The binder covers a mostly helical patch on the bacterial ribonuclease VapC, where a phenylalanine and nearby valines lie among charged side chains and short loops.

Target sequence: MVIDTSALVAILTDEPDAELLEGAVADDPVRTMSTASYLETAIVIESRFGEPGGRELDLWLHRASVALVAVDADQADAARLAYRRYGKGRHRAGLNYGDCFSYALAKVSGQPLLFKGEAFRLTDVAAVH

Starting nanobody: QVQLQESGGGLVQAGGSLRLSCAASAAINDDMVLGWYRQAPGKERAAAAAAIRRNKTFAADSVKGRFTISRDNAKNTVYLQMNSLKPEDTAVYYCAAWLDIWSDEKYWGQGTQVTVSS

In silico complex, binder last:
């Protein structure tokens, strides 16, 4: 699977569906996250919760054995096409800049995406569950 | 728009306790991020001391086990219980809020001085 920022923030802040999301992660032996999504998560968490939040993020990724995948040119091309088709102001899905990297990694790797909210549901990305 | 007002600061001896309160001008709820930040003398920026969202709390290592953040949604109030105070805890303490985890809009209080004497 690929883990989107929306799912990881939900897990780290114990949203009502955090247990369901963690269960989905536990059921998949292949766990990846874009380095772009990692940075977005760190910015959201650390700006609200400080260094303690950042430590919980890094510990969780370590314990879950999540591989951080660098953004390459193939992913940049996939992200560009995703924004063209599904981007904010172009489509009801309304993908923002950060969403396009999670989408791109999922498409290039052939892996399903773990996420929250409706944006990705309105795209052709394969979803976890 | 949320306005935040801190109270409960003051002078206390080392080993003492204080409880800071932060009154919000609007209803607070479980989706909000609520926190206490502190700026020590000579520091350029305030650092997170404690924060809460829903039932999940975060605390800086320097205050873990001594400070407890809580909230009362019915009273629109956030609390910081500060126990076993040390001179190093001397700072201006700010209440802060985000309407939800995804909001870029952050609201700050005016700050309250806490001074811990040896």
């Amino acid at each position: 699977m690929v883990i989107d920022t929306s799912a990881l923030v939900a897990i780290l802040t114990d949203e009502p569906d955090a247990e369901l999301l963690e269960g989905a992660v536990a059921d998949d032996p292949v766990r990846t996250m874009s380095t772009a999504s990692y940075l977005e998560t760190a910015i959201v968490i650390e700006s609200r919760f400080g260094e303690p939040g950042g430590r919980e993020l890094d510990l969780w990724l370590h314990r879950a054995s999540v591989a951080l995948v660098a953004v390459d040119a193939d992913q940049a091309d996939a992200a560009r096409l995703a924004y063209r088709r599904y981007g904010k102001g172009r489509h009801r899905a309304g993908l923002n800049y950060g969403d396009c990297f999670s989408y791109a990694l999922a498409k290039v790797s052939g892996q399903p995406l773990l996420f929250k909210g409706e944006a990705f549901r309105l795209t052709d990305v394969a979803a976890v569950h | 728009q949320v306005q935040l007002q801190e109270s409960g600061g003051g002078l206390v001896q080392a080993g003492g306790s204080l409880r800071l309160s932060c009154a919000a001008s609007a209803a607070i709820n479980d989706d909000m991020v609520l926190g206490w930040y502190r700026q020590a003398p000579g520091k350029e920026r305030a650092a997170a001391a404690a924060a809460i969202r829903r039932n999940k709390t975060f605390a800086a290592d320097s205050v873990k086990g001594r400070f407890t953040i809580s909230r009362d949604n019915a009273k629109n109030t956030v609390y910081l219980q500060m126990n076993s105070l040390k001179p190093e805890d001397t700072a201006v303490y700010y209440c802060a809020a985000w309407l939800d985890i995804w909001s870029d809009e952050k609201y700050w209080g005016q700050g309250t001085q806490v001074t811990v004497s040896s």

All structures and outcomes here are computed, with binding effects predicted from modelled interfaces rather than measured. Each candidate mutates the binder, starting from the best design so far. Numbering is sequential along each chain, not by an antibody scheme.

## Arg53Tyr, Lys56Arg and Phe58Tyr

Q: In the binder's CDR2 loop, Arg53 and Lys56 form salt bridges with target Glu15 and Glu56, while Phe58 touches target Phe49, Pro52, Gly53 and Glu56. What do Arg53Tyr, Lys56Arg and Phe58Tyr do together?

A: Computed binding goes up, and all three are kept. Tyr53 hydrogen-bonds to target Glu15. Arg56 retains the salt bridge, touches target Asp14 and hydrogen-bonds to the backbone of target Leu12. Tyr58 touches only target Phe49. Arginine's extra reach may help, but no mutation can be credited alone.

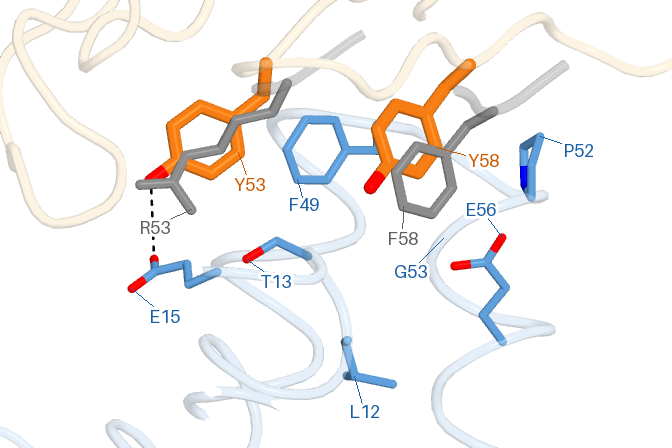
Phe58Tyr and Arg53Tyr, with old side chains gray, new ones orange, and target residues including Glu15 and Phe49 blue. Only one of the repeated predictions is pictured each time, with dashes for its possible hydrogen bonds; the discussion ignores those that don't recur across predictions.

## Val33Thr, Ala51Trp and Tyr58Phe

Q: Binder Val33 in CDR1 and Ala51 and Tyr58 in CDR2 all meet target Phe49. How do Val33Thr, Ala51Trp and Tyr58Phe fare?

A: The candidate is far inferior by the score and has no reliable bound arrangement. Tryptophan may overfill alanine's space, though the mutations are not separated.

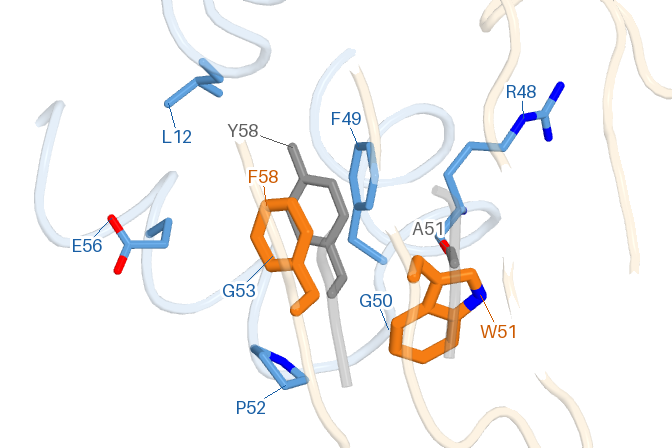
Tyr58Phe and Ala51Trp with target Arg48, Phe49 and Pro52.

## Ile101Met

Q: Binder Ile101 in CDR3 touches target Val9 and Phe49, and its backbone hydrogen-bonds to target Arg48. What does Ile101Met change?

A: Computed binding holds about level, so isoleucine stays. Methionine keeps those contacts and adds target Thr13 and Val44, suggesting that either hydrophobic side chain suits this spot.

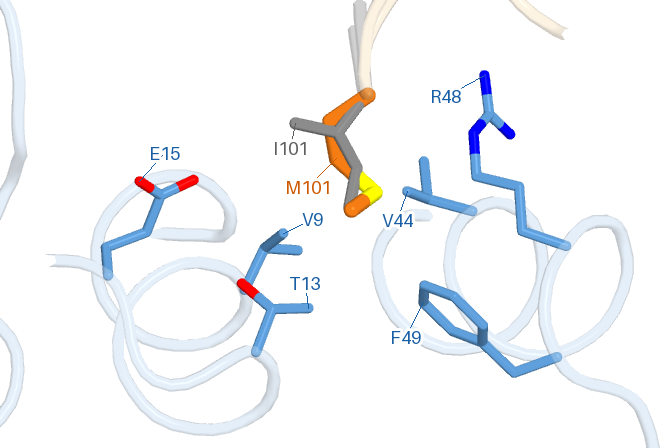
Ile101Met with target Val9, Thr13, Val44 and Phe49.

## Val33Gln

Q: Binder Val33 rests against target Arg48 and Phe49. What follows from Val33Gln?

A: The predicted effect is strongly negative, and the binder's placement becomes uncertain. A longer, polar side chain probably fits poorly against the phenylalanine ring.

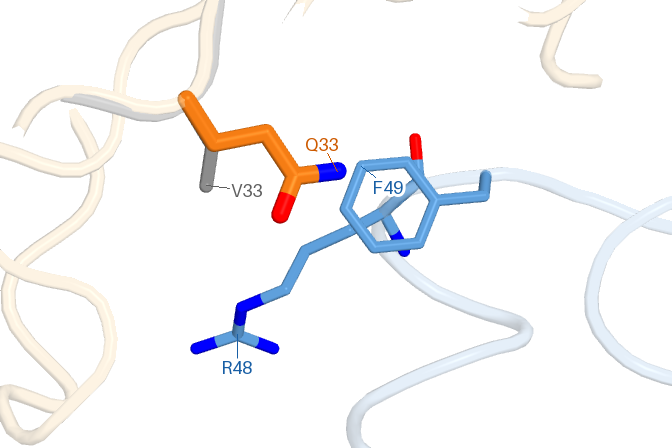
Val33Gln, laid onto the earlier design's pose, with target Arg48 and Phe49.

## Ala51Phe, Trp98Ile and Ser103Glu

Q: Binder Ala51 touches target Phe49. In CDR3, Trp98 lies against target Ser47 and Arg48, and Ser103's backbone hydrogen-bonds to that arginine. What about Ala51Phe, Trp98Ile and Ser103Glu?

A: Computed binding goes down sharply, leaving no trustworthy pose. Crowding at binder position 51 or losing tryptophan's broad surface could be responsible, and the glutamate cannot be excluded.

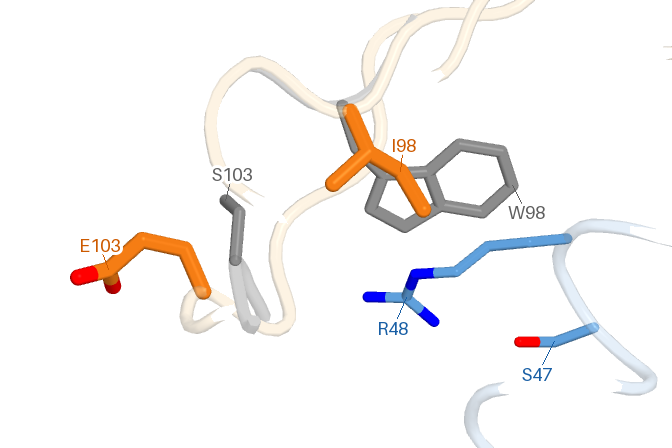
Trp98Ile and Ser103Glu, laid onto the earlier design's pose, with target Ser47 and Arg48.

## Tyr58Leu

Q: Binder Tyr58 leans on target Phe49. How does Tyr58Leu, hydrophobic but ringless, compare?

A: It is inferior by the score. Leucine still reaches Phe49, and binder Arg54 gains a salt bridge to target Glu15. A flat ring may simply fit here better.

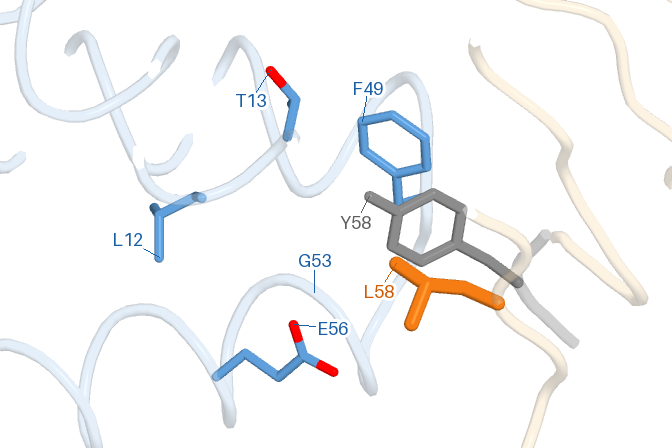
Tyr58Leu with target Leu12, Phe49 and Gly53.

## Tyr58Thr

Q: Tyr58Thr puts a small, polar residue where the binder's ring meets target Phe49. What is the result?

A: The predicted effect is negative. Threonine keeps that contact, binder Arg54 pairs with target Glu15, and binder Ile101 reaches target Thr13. A hydroxyl apparently cannot stand in for the ring.

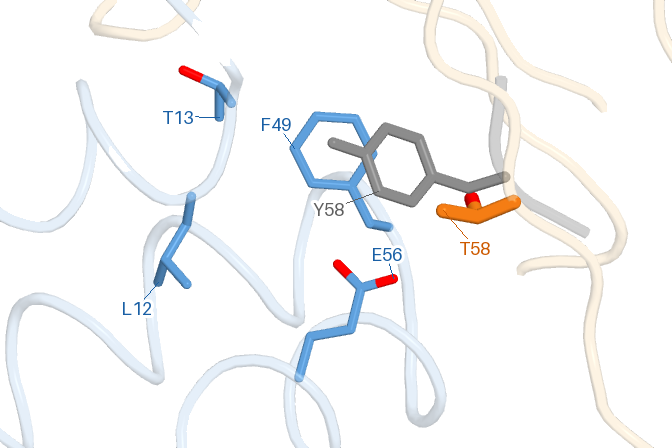
Tyr58Thr with target Leu12, Thr13, Phe49 and Glu56.

## Lys106Ala

Q: Binder Lys106 in CDR3 has no lasting contact with the target. What does Lys106Ala do?

A: Computed binding goes up substantially, making this the best design so far. Alanine has no lasting contact either, so contacts do not explain the gain. An effect on loop shape or overall charge is possible.

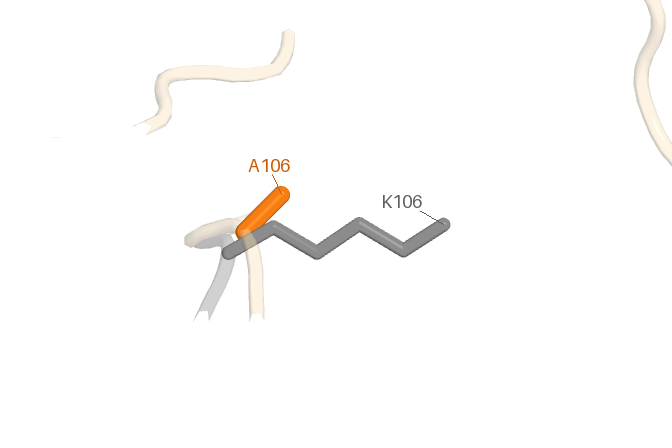
Lys106Ala, with no target residue close enough to draw.

## Tyr58Ile

Q: Tyr58Ile swaps the binder's ring beside target Phe49 for a branched hydrocarbon. Where does this candidate land?

A: By the score, it is far inferior. Isoleucine touches target Phe49 and Pro52, while binder Arg56 loses target Thr13. Its shape probably substitutes poorly for a ring, though the contacts hardly explain so large a drop.

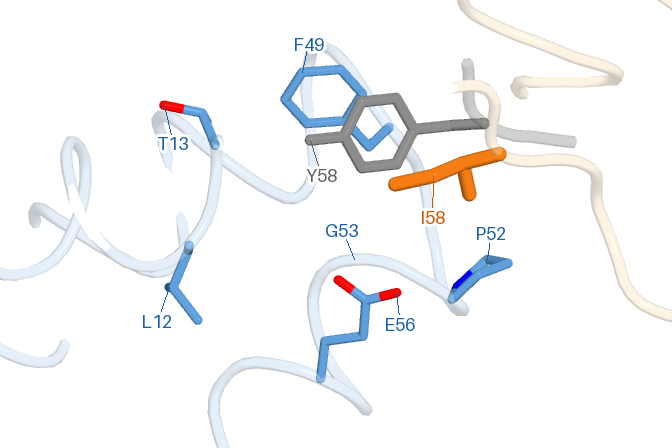
Tyr58Ile with target Thr13, Phe49 and Pro52.

## Arg56Ser

Q: Binder Arg56 spans target Leu12, Thr13, Asp14 and Glu56. What happens with Arg56Ser?

A: Computed binding goes down. Serine only grazes target Thr13 and Asp14, and the missing salt bridge and backbone hydrogen bond are the likely cost.

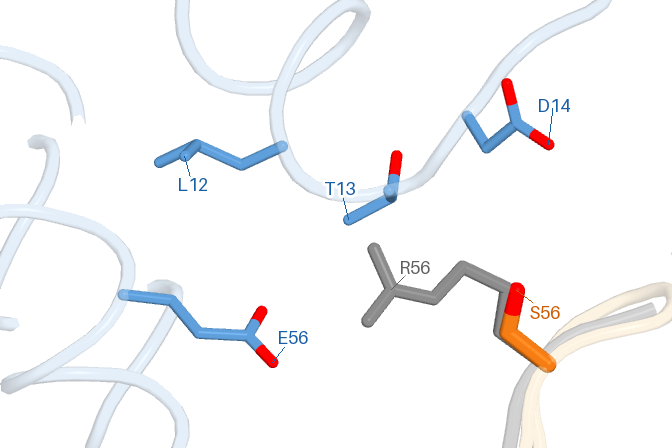
Arg56Ser with target Leu12, Thr13, Asp14 and Glu56.

## Tyr58Phe

Q: Tyr58Phe, now alone, removes the hydroxyl from the binder ring touching target Phe49. Does it matter?

A: The predicted effect is about neutral, and tyrosine stays. Phenylalanine contacts target Phe49 and Gly53. Alongside the ringless variants, this points to the ring as the useful feature.

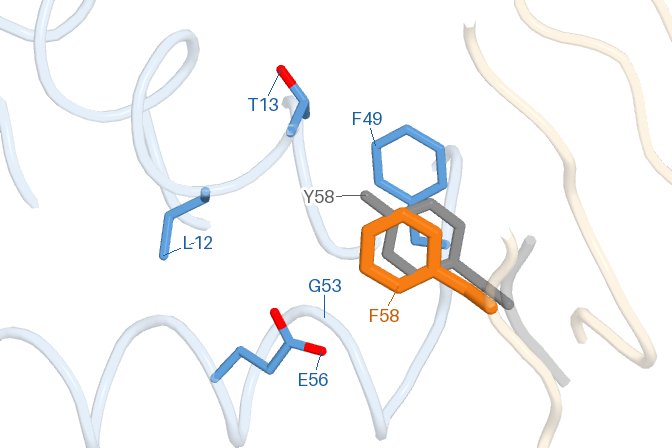
Tyr58Phe with target Phe49, Gly53 and Glu56.

## Ala59Tyr

Q: Binder Ala59 in CDR2 just brushes target Pro52. What comes of enlarging it with Ala59Tyr?

A: Computed binding is essentially unchanged, so alanine remains. Tyrosine makes the same glancing contact, and its extra bulk probably lies outside the interface.

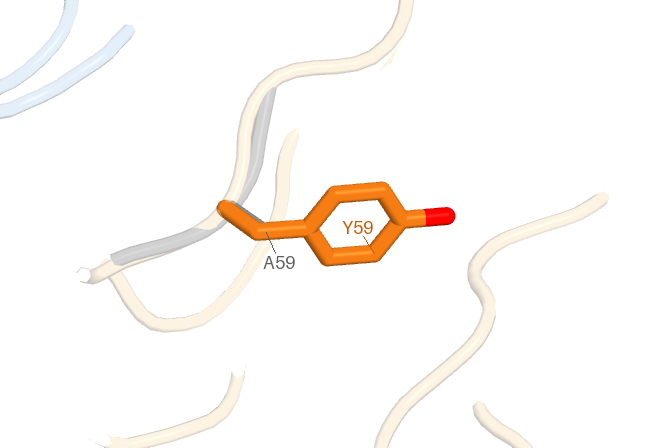
Ala59Tyr, with no target residue near enough to show.

## Arg54Ser

Q: Binder Arg54 in CDR2 lies against target Glu15. How does Arg54Ser perform?

A: It roughly ties by the score and is not kept. Serine skims target Thr13 through Pro16. Binder Ile101 and Trp102 gain target Val44, while binder Trp98 loses target Ser47. This arginine seems dispensable.

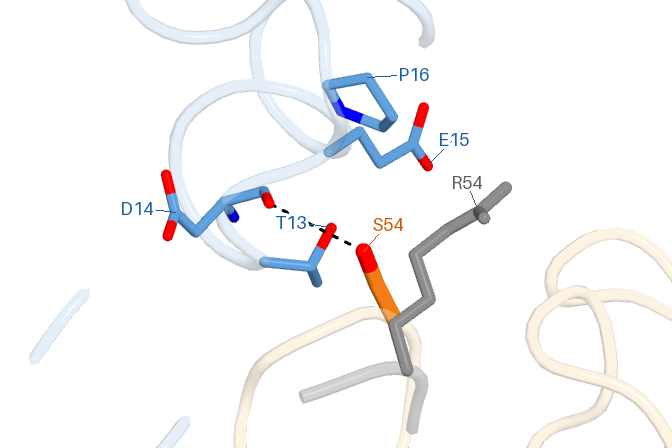
Arg54Ser with target Thr13, Asp14, Glu15 and Pro16.

## Tyr53Arg, Arg56Lys and Ser103Asp

Q: Binder Tyr53 hydrogen-bonds to target Glu15, binder Arg56 links target Leu12 and Glu56, and binder Ser103's backbone holds target Arg48. What do Tyr53Arg, Arg56Lys and Ser103Asp bring?

A: Computed binding stays about the same, and none is adopted. Arg53 and Lys56 form their original salt bridges, and Asp103 keeps the backbone bond. Binder Tyr58 takes over the hydrogen bond to target Leu12, which may compensate for losing Arg56.

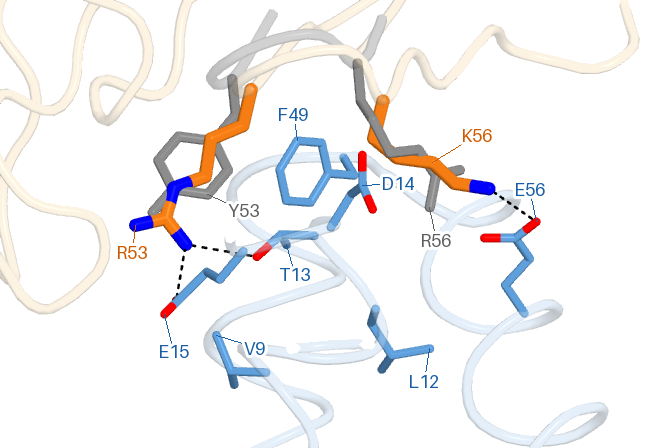
Tyr53Arg and Arg56Lys with target Leu12, Glu15, Phe49 and Glu56.

## Asn29Phe, Tyr58Phe and Ala106Val

Q: Binder Asn29 in CDR1 and Ala106 in CDR3 lack persistent target contacts, while Tyr58 meets target Phe49. What is the effect of Asn29Phe, Tyr58Phe and Ala106Val?

A: The predicted effect is strongly negative. Phe58 touches target Phe49 and Gly53, and the other two still lack persistent contacts. Since Tyr58Phe alone is neutral, suspicion falls on the other mutations or the combination, for reasons the contacts do not reveal.

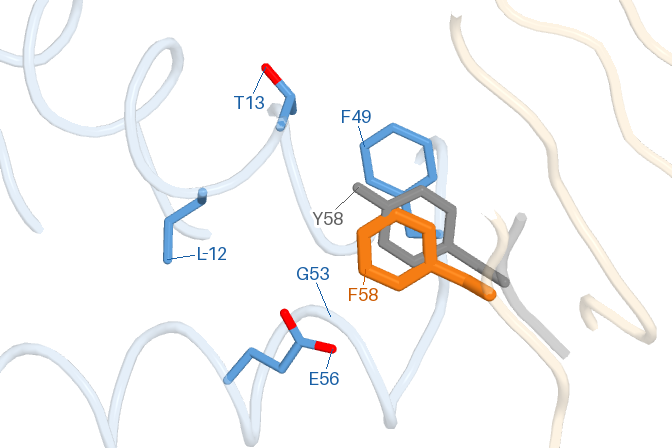
Tyr58Phe with target Leu12, Phe49 and Gly53.

## Ile101Glu

Q: Binder Ile101 sits against target Val9, Thr13 and Phe49, its backbone bonded to target Arg48. How does the site respond to Ile101Glu?

A: Computed binding goes down steeply, and no dependable complex emerges. As methionine is tolerated, the likely problem is burying a charge on a largely hydrophobic surface.

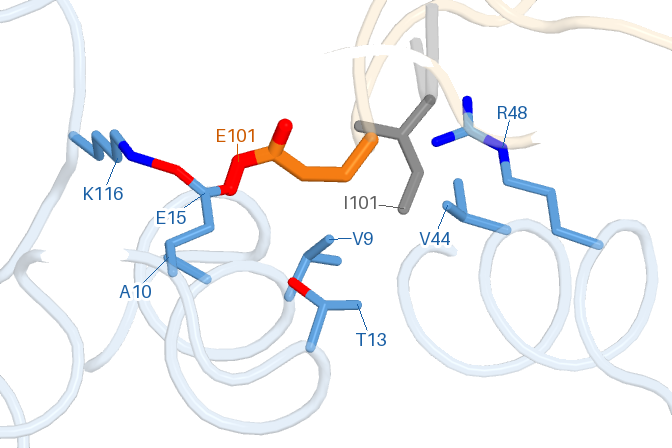
Ile101Glu with target Val9, Thr13, Val44 and Arg48.

## What this target wants

The overall best design carries Arg53Tyr, Lys56Arg, Phe58Tyr and Lys106Ala. It is far superior to the start by the score, with a confidently predicted interface.

Final sequence: QVQLQESGGGLVQAGGSLRLSCAASAAINDDMVLGWYRQAPGKERAAAAAAIYRNRTYAADSVKGRFTISRDNAKNTVYLQMNSLKPEDTAVYYCAAWLDIWSDEAYWGQGTQVTVSS

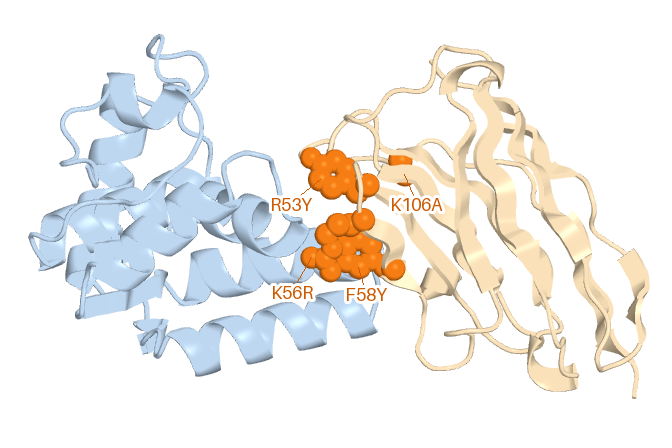
The final complex, with the target pale blue, the binder pale orange and side chains that differ from the start as orange spheres.

The predictions favor surrounding target Phe49 with binder residues 33, 51, 53, 58 and 101. Next door, target Arg48 is held by the binder's framework Tyr37, Trp98 and the backbones of 101 and 103. Binder Trp102 covers target Thr5, Ser6 and Val9, though neither it nor Tyr37 is tested by mutation.

On the binder, the favored side chains are an aromatic ring at 58, valine at 33, a hydrophobic residue at 101, and a long, positive one at 56 to reach target Glu56. Either tyrosine or arginine at 53 can engage target Glu15. Alanine is favored over lysine at 106, despite making no lasting contact, while 54 and 59 tolerate the changes tried.

The predictions argue against losing the ring at 58, shortening 56 to serine, or placing glutamine at 33 or glutamate at 101. Bulky rings at 51 also look risky, although that evidence comes only from combined mutations.